How can a nanobody grip a surface where aromatic rings lie among charged side chains? The site on the YgjP-like metallopeptidase domain-containing protein from the Chryseobacterium group poses this problem across helices and loops. Its rings offer greasy faces to cover, while its polar groups need water or a hydrogen-bonding partner.

Target sequence: MVIKWMEKRWGSCTRNGKITLNTELVKAPKVCIEYVMVHELCHLVIRNHTKDFYDLQAKIFPDWQKWKEKLEKTLA

Starting nanobody: EVQLVESGGGLVQTGDSLRLSCAASGSSIRYLNSAWFRQAPGKQRELVARVKSSGRTDYADFAKVRFTISRDTAKQTVYLQMSSLRPEDTAVYYCAVIDFGTPYWGQGTQVTVSS

Here is the predicted structure of the unmutated complex.
């Protein structure tokens, strides 16, 4: 199967707080890496990408959506 | 973890319209890229349409005129409105989303268009 718009996982966070980042992030601006780190740290509070998760993420990192879009373009 | 369940497929006749629905759970689709793919017997799965988190849409050439992708983020649902259906549209239709770089797929819904 061929899926051309698909993107690779950027990071993960275990229940014990171990954060793993995709090595491809070295290609991205520092602020995009900061966005990924904040995203994974939010999983210590809210596991799923619910509305509450995004509200928390936005409180900590208000411009996160701009950097998500930048990251999508950079790693495409 | 995102779960996707497609519905609305079935047997229809050439020229009919059909609306497919994809119910999403586990994550808010507001900020996800969403898409419909299809796979006919013996063929590779192909993109039909996508809607980016921004709301921008893209369509395969065969779908540009006849199909419309949309979503209702309050209902957590992605739609594919299909019009002027043809026998070559016969396929299993799959909903997909990308959530933080990870693709998730539904189980698919069969659409069969008879002559």
């Amino acid at each position: 199967m061929v899926i051309k718009w698909m993107e690779k996982r950027w990071g993960s966070c275990t229940r014990n707080g171990k954060i793993t980042l995709n090595t491809e992030l070295v290609k991205a601006p520092k602020v995009c890496i900061e966005y990924v780190m904040v995203h994974e740290l939010c999983h210590l509070v809210i596991r799923n990408h619910t509305k509450d998760f995004y509200d928390l993420q936005a409180k900590i990192f208000p411009d996160w959506q701009k950097w998500k879009e930048k990251l999508e373009k950079t790693l495409a | 973890e995102v779960q996707l369940v497609e519905s609305g497929g079935g047997l229809v006749q050439t020229g009919d319209s059909l609306r497919l629905s994809c119910a999403a759970s586990g994550s808010s689709i507001r900020y996800l890229n969403s898409a419909w793919f299809r796979q006919a017997p013996g063929k590779q799965r192909e993109l039909v349409a996508r809607v980016k988190s921004s709301g921008r849409t893209d369509y395969a050439d065969f779908a540009k005129v006849r199909f419309t992708i949309s979503r209702d983020t309050a209902k957590q649902t992605v739609y594919l409105q299909m019009s002027s259906l043809r026998p070559e549209d016969t396929a299993v239709y799959y909903c997909a989303v990308i959530d933080f770089g990870t693709p998730y797929w539904g189980q698919g819904t069969q659409v069969t268009v008879s002559s």

All structures and outcomes here are computed rather than measured, and real binding may differ. Residues are numbered sequentially along each chain, not by an antibody scheme. Every replacement is in the binder, and each variant is compared with the parent, the best design so far.

Q: If G26F+F100P is the only difference from the parent, does binding stay the same?

A: No, it is predicted to decrease. In the parent, G26 in CDR1 only brushes target H49, while F100 in CDR3 nestles against target W10, G11, Y35, V36 and H39. The variant has no reliable placement. Proline probably cannot cover that largely hydrophobic patch, though the new bulk at 26 may also matter.

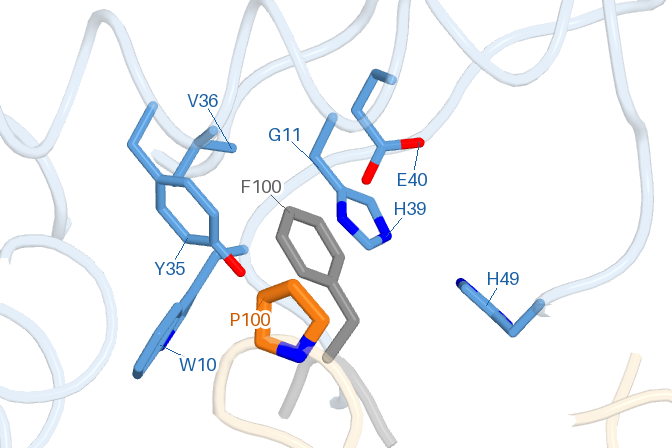
F100P beside target W10, Y35 and H39, with the old side chain gray, the new one orange and target residues blue. Throughout, dashed lines are the polar contacts of just the one model drawn; the text follows the consensus of the predictions, so the two can differ.

Q: Does D99E+F100I favour or disfavour binding?

A: It disfavours predicted binding. D99 in CDR3 hydrogen-bonds to target H49 and lies against it. Glutamate keeps the charge but reaches farther, and isoleucine removes the neighbouring ring. With the variant's pose uncertain, either could be responsible.

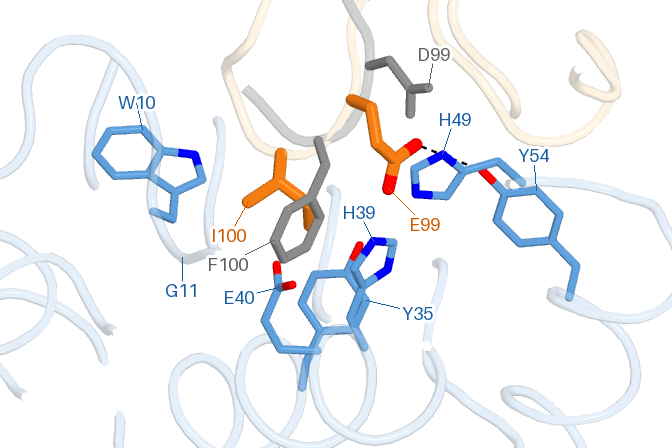
D99E+F100I with target W10, Y35, H39 and H49.

Q: Which binds more tightly, I98Q+F100L or the parent?

A: Neither; they look equivalent in the prediction. Glutamine replaces a greasy CDR3 side chain resting on target W5, and leucine replaces the ring at 100. The old contacts do not explain the tie, and the variant's placement is too doubtful to show what takes over.

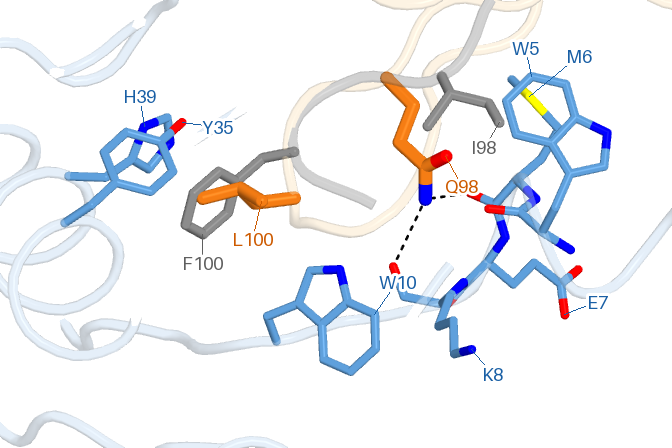
I98Q+F100L with target W5, W10, Y35 and H39.

Q: Does binding rise after G101S?

A: No, modelled binding stays flat. G101 in CDR3 skims the target from E7 to W10, whereas serine hydrogen-bonds to the backbone of target K8 and leans on R9. The backbone of binder Y31 loses its bond to target K68, perhaps offsetting the gain. The starting design remains the parent.

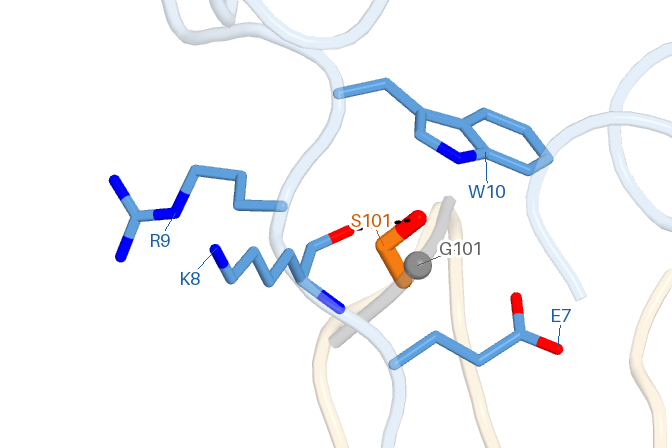
G101S with target E7, K8, R9 and W10.

Q: How does S53W+F100W alter recognition of the target?

A: Predicted recognition improves greatly, and this variant becomes the parent. In CDR2, S53 scarcely reaches target K68, but W53 spreads over the helical residues Q65, K68, E69 and E72 and hydrogen-bonds to E72. W100 keeps the packing on target W10, Y35, V36 and H39, adds H49, and hydrogen-bonds to E40 and the G11 backbone. A broad ring with a polar NH plausibly suits both mixed surfaces, but the credit cannot be divided.

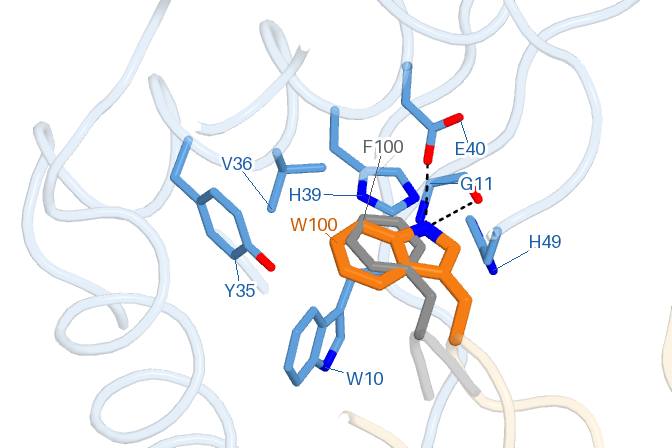
F100W with target W10, G11, Y35, H39, E40 and H49.

Q: Does L32Y raise, lower or preserve binding?

A: It sharply lowers predicted binding. L32 in CDR1 only grazes target Y54, and the tyrosine variant finds no convincing pose. So slight a contact does not explain the loss; the larger ring may crowd the interface or distort its own loop.

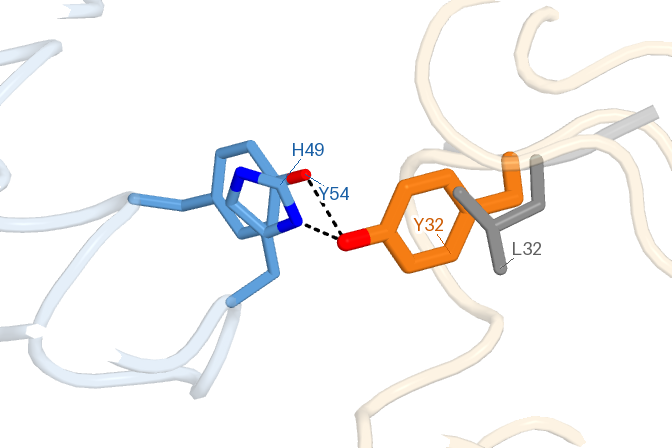
L32Y with target H49 and Y54.

Q: With S28A+Y31D as the only change, does binding remain the same?

A: No, a large decrease is expected, and the pose becomes uncertain. In CDR1, S28 makes a backbone-to-backbone hydrogen bond with target H49, and Y31 rests on target Y54, W64 and Q65. Alanine could in principle keep the backbone bond, so putting a small charged group on an aromatic patch is the likelier, though untested, cause.

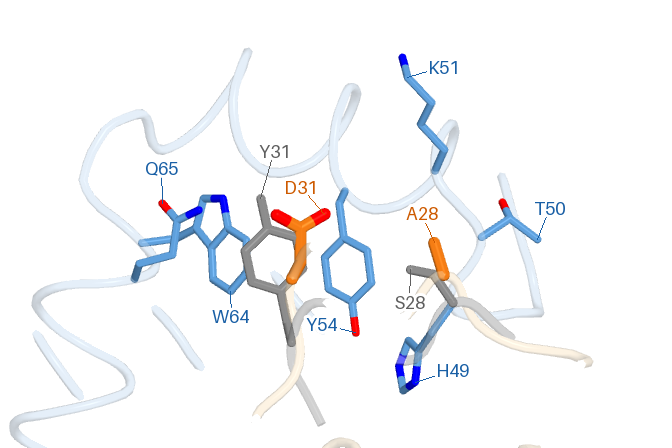
S28A+Y31D with target H49, Y54, W64 and Q65.

Q: Is D99S favourable or unfavourable for binding?

A: It is strongly unfavourable in the model, leaving no dependable pose. Serine can hydrogen-bond, but it is shorter than aspartate and uncharged. Because this replacement comes alone, it suggests that the carboxylate meeting target H49 helps hold the complex together.

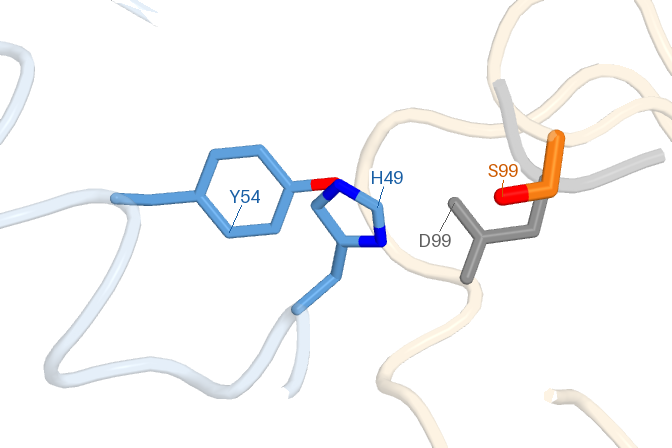
D99S with target H49 and Y54.

Q: Between Y31I+I98V and the parent, which binds more tightly?

A: The parent does, by a wide predicted margin. Isoleucine lacks the flat ring that Y31 lays on target Y54 and W64, and valine shortens a side chain touching target W5, M6 and E7. Both stay greasy, so shape may matter, but the variant cannot be placed reliably and the effects are inseparable.

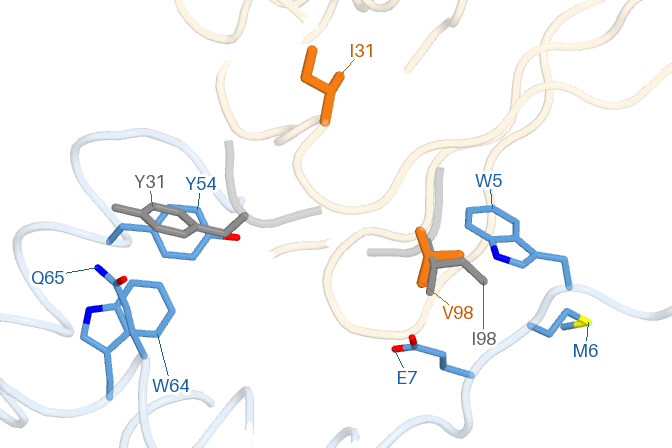
Y31I+I98V laid onto the parent's pose, with target W5, M6, Y54 and W64.

Q: Does binding go up with D99S+W100M?

A: No, computed binding falls steeply, with no trustworthy pose. Methionine offers neither the ring that covers target W10 and H39 nor a donor for target E40. However, losing the aspartate at target H49 is already very costly alone, so this says little about methionine.

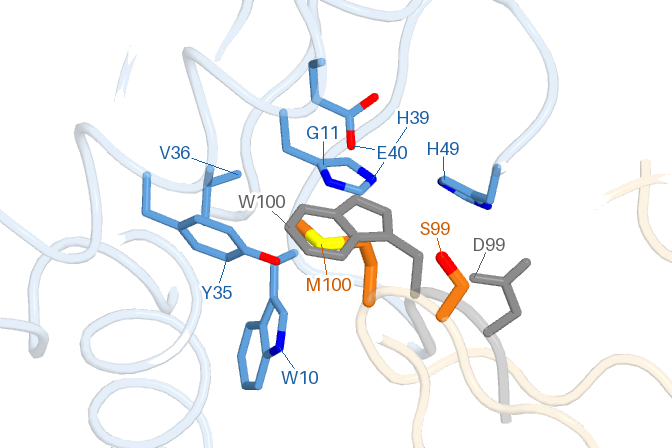
D99S+W100M with target W10, H39, E40 and H49.

Q: What does D99F do to recognition?

A: Predicted recognition worsens greatly, and the binder's position is unresolved. A phenyl ring might stack on histidine, but cannot reproduce aspartate's hydrogen bond to target H49. Together with the serine result, this points to a need for a compact acidic group.

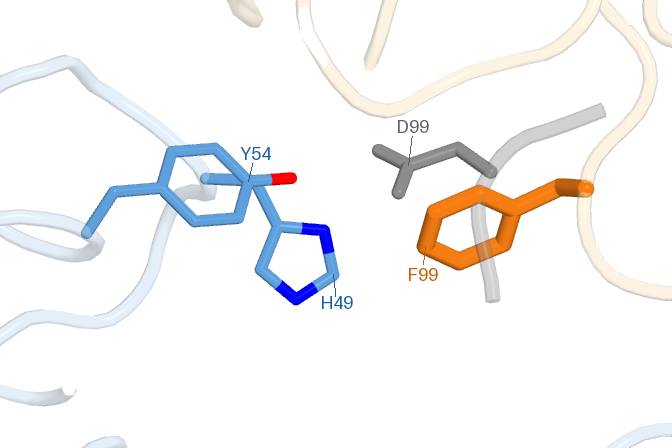
D99F laid onto the parent's pose, with target H49 and Y54.

Q: Is binding raised, lowered or preserved by S28N?

A: It is lowered in the prediction. Asparagine keeps the backbone bond to target H49 and adds contact with target Y54. Binder T102 gains a hydrogen bond to target R9, while binder A96 leaves target W5. These contacts do not readily explain the decline.

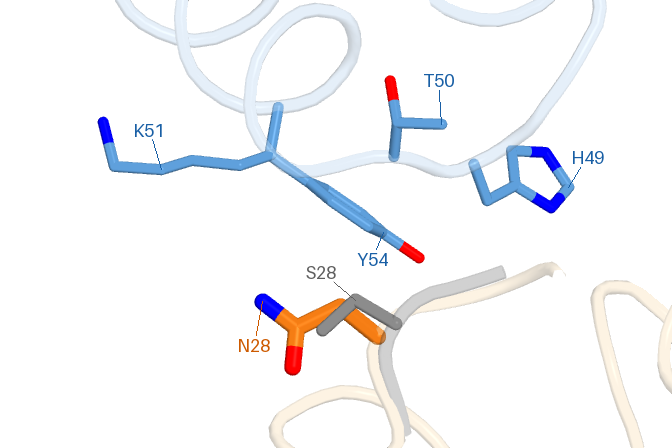
S28N with target H49, T50, K51 and Y54.

Q: If only S27G+V97T changes, does binding hold steady?

A: No, it is expected to drop markedly. S27 in CDR1 lies against target H49 and hydrogen-bonds to its backbone, whereas glycine hardly touches it. In CDR3, threonine loses the faint contact V97 has with target W5. The binder shifts: its T102 bonds to the target K8 backbone, but its F37, A96 and I98 leave W5. Either replacement might trigger this movement.

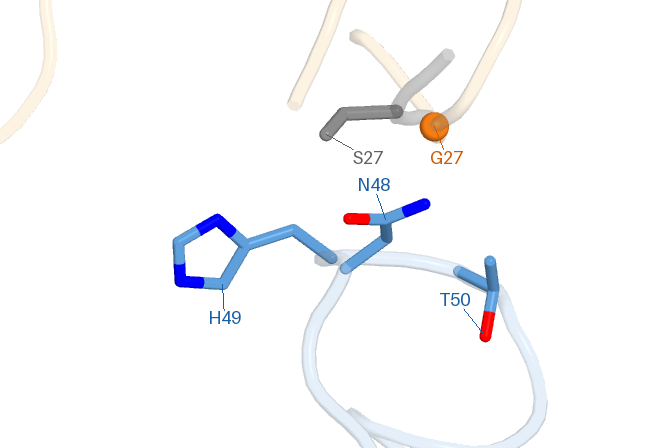
S27G with target N48, H49 and T50.

Q: Does S27I+P103V help or hinder binding?

A: It severely hinders predicted binding. Isoleucine has no hydroxyl to offer the target H49 backbone, and valine replaces a rigid CDR3 proline resting on target M6. Without a credible pose, lost bonding cannot be told from altered loop shape.

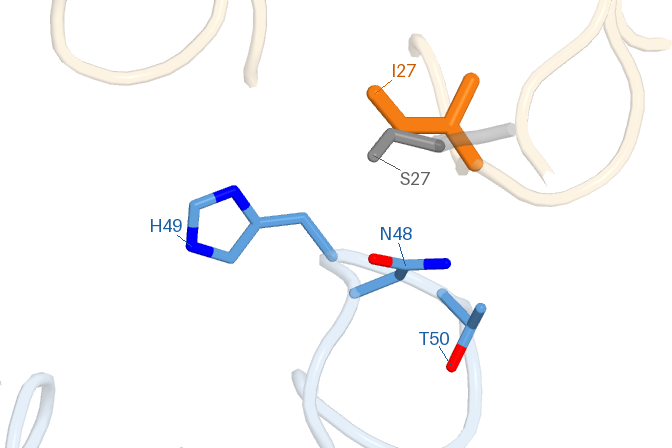
S27I with target N48, H49 and T50.

Q: Which is the tighter binder, W53N+P103V or the parent?

A: The parent is, according to the model. Asparagine merely brushes target K68, giving up tryptophan's broad cover of the helix and its bond to target E72. V103 makes no lasting contact, and binder F37, A96 and I98 come off target W5. The result fits a useful role for W53 without isolating it.

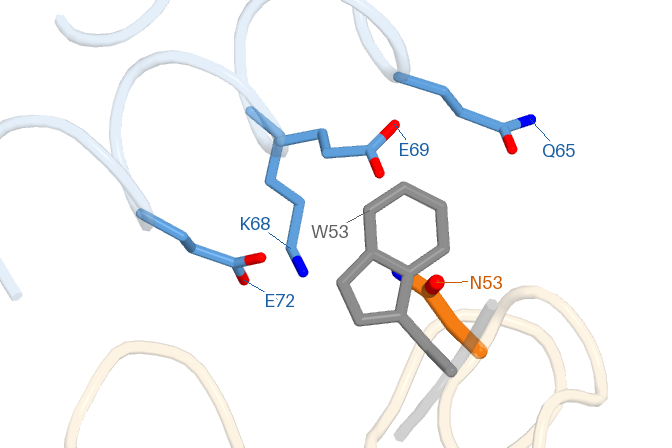
W53N with target Q65, K68, E69 and E72.

Q: Does binding increase after S27T+G101V?

A: No, predicted binding falls a long way, and no clear pose emerges. Threonine keeps a hydroxyl but adds a methyl beside target H49. Valine puts bulk where glycine skims target E7, K8 and R9. Serine is tolerated at 101 in the starting design, so branching at either position may be the difficulty.

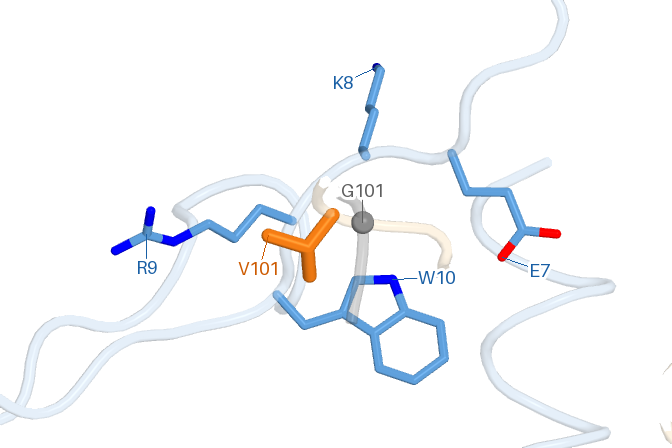
G101V laid onto the parent's pose, with target E7, K8, R9 and W10.

Q: How does V97A+T102Y affect recognition?

A: Modelled recognition is essentially unchanged. In CDR3, Y102 lies against target R9, which threonine only grazes, and binder P103 gains contact with target K8. Meanwhile binder positions 37, 96 and 97 lose touch with target W5, and W53 packs less on target E72. Gains and losses may cancel.

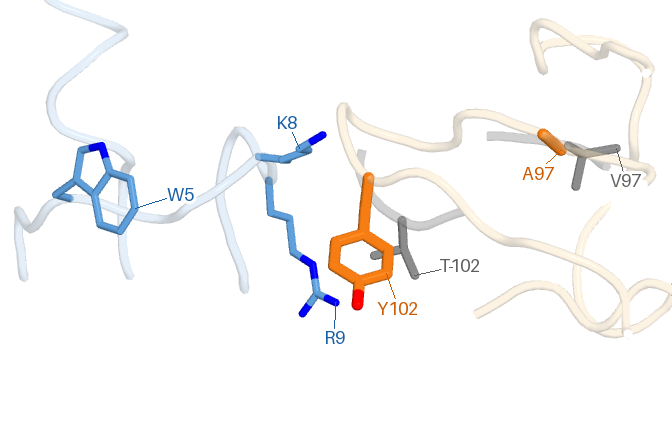
V97A+T102Y with target W5, K8 and R9.

Q: Does S28Y strengthen, weaken or preserve binding?

A: It strengthens predicted binding, and the variant becomes the parent. Tyrosine keeps the backbone bond to target H49 and extends across target T50, K51 and Y54. Asparagine also reaches Y54 without benefit, so the ring's broader cover probably matters. The gain comes even though binder A96 leaves target W5, and binder I98 and P103 leave M6.

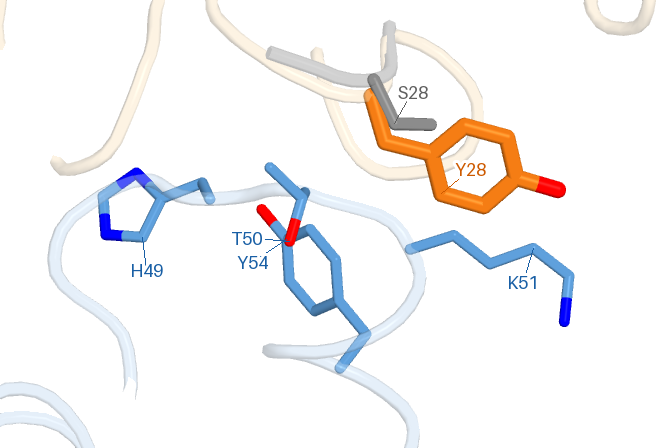
S28Y with target H49, T50, K51 and Y54.

Q: If N33D+A96S is the only difference, is binding unchanged?

A: No, it is predicted to increase, and both replacements are kept. In CDR1, N33 lightly touches target E72, and aspartate brings a like charge close to it, which would normally repel. Position 96 in CDR3 has no lasting target contact before or after. Binder T102 gains a hydrogen bond to target R9, but that also appears with S28N, so the improvement is unexplained.

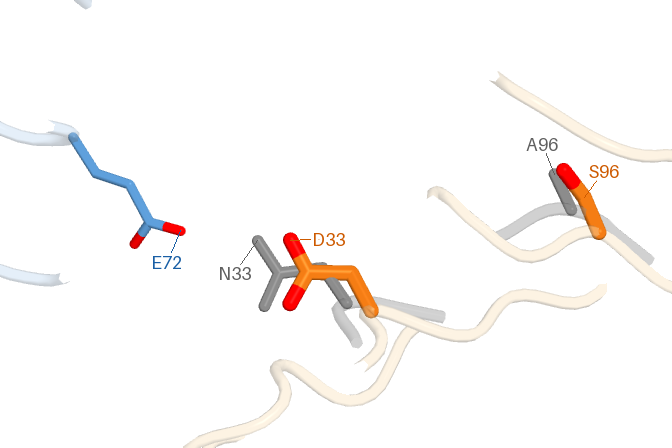
N33D+A96S with target E72.

The best design carries S28Y+N33D+S53W+A96S+F100W. It has a confidently modelled interface and is predicted to bind far better than the start.

Final nanobody: EVQLVESGGGLVQTGDSLRLSCAASGSYIRYLDSAWFRQAPGKQRELVARVKWSGRTDYADFAKVRFTISRDTAKQTVYLQMSSLRPEDTAVYYCSVIDWGTPYWGQGTQVTVSS

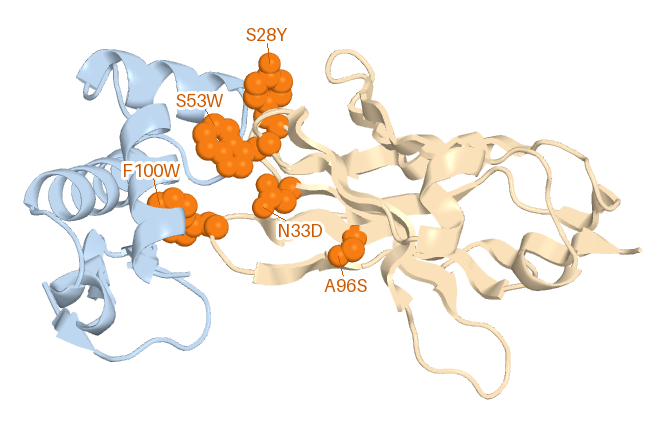
The final complex, with the target pale blue, the binder pale orange and side chains that differ from the start as orange spheres.

For this target, the predictions favour aromatic side chains supported by well-placed polar groups. Single replacements give the clearest evidence, for aspartate at binder position 99, bonded to target H49, and tyrosine at 28, covering target T50, K51 and Y54. The tryptophans are favoured as a pair: W100 fills the patch around target W10, Y35 and H39 while bonding to G11 and E40, and W53 covers the target helix from Q65 to E72. Paired replacements also suggest keeping Y31 against target Y54 and W64, and a small serine at 27 beside target H49. In the final model, binder K52 forms a salt bridge with target E72, while packing on target W5 appears dispensable.

The predictions disfavour serine or phenylalanine at 99, tyrosine at 32 and asparagine at 28. Less certainly, they argue against branched side chains at 27 and 101, and against removing the rings at 31 and 53.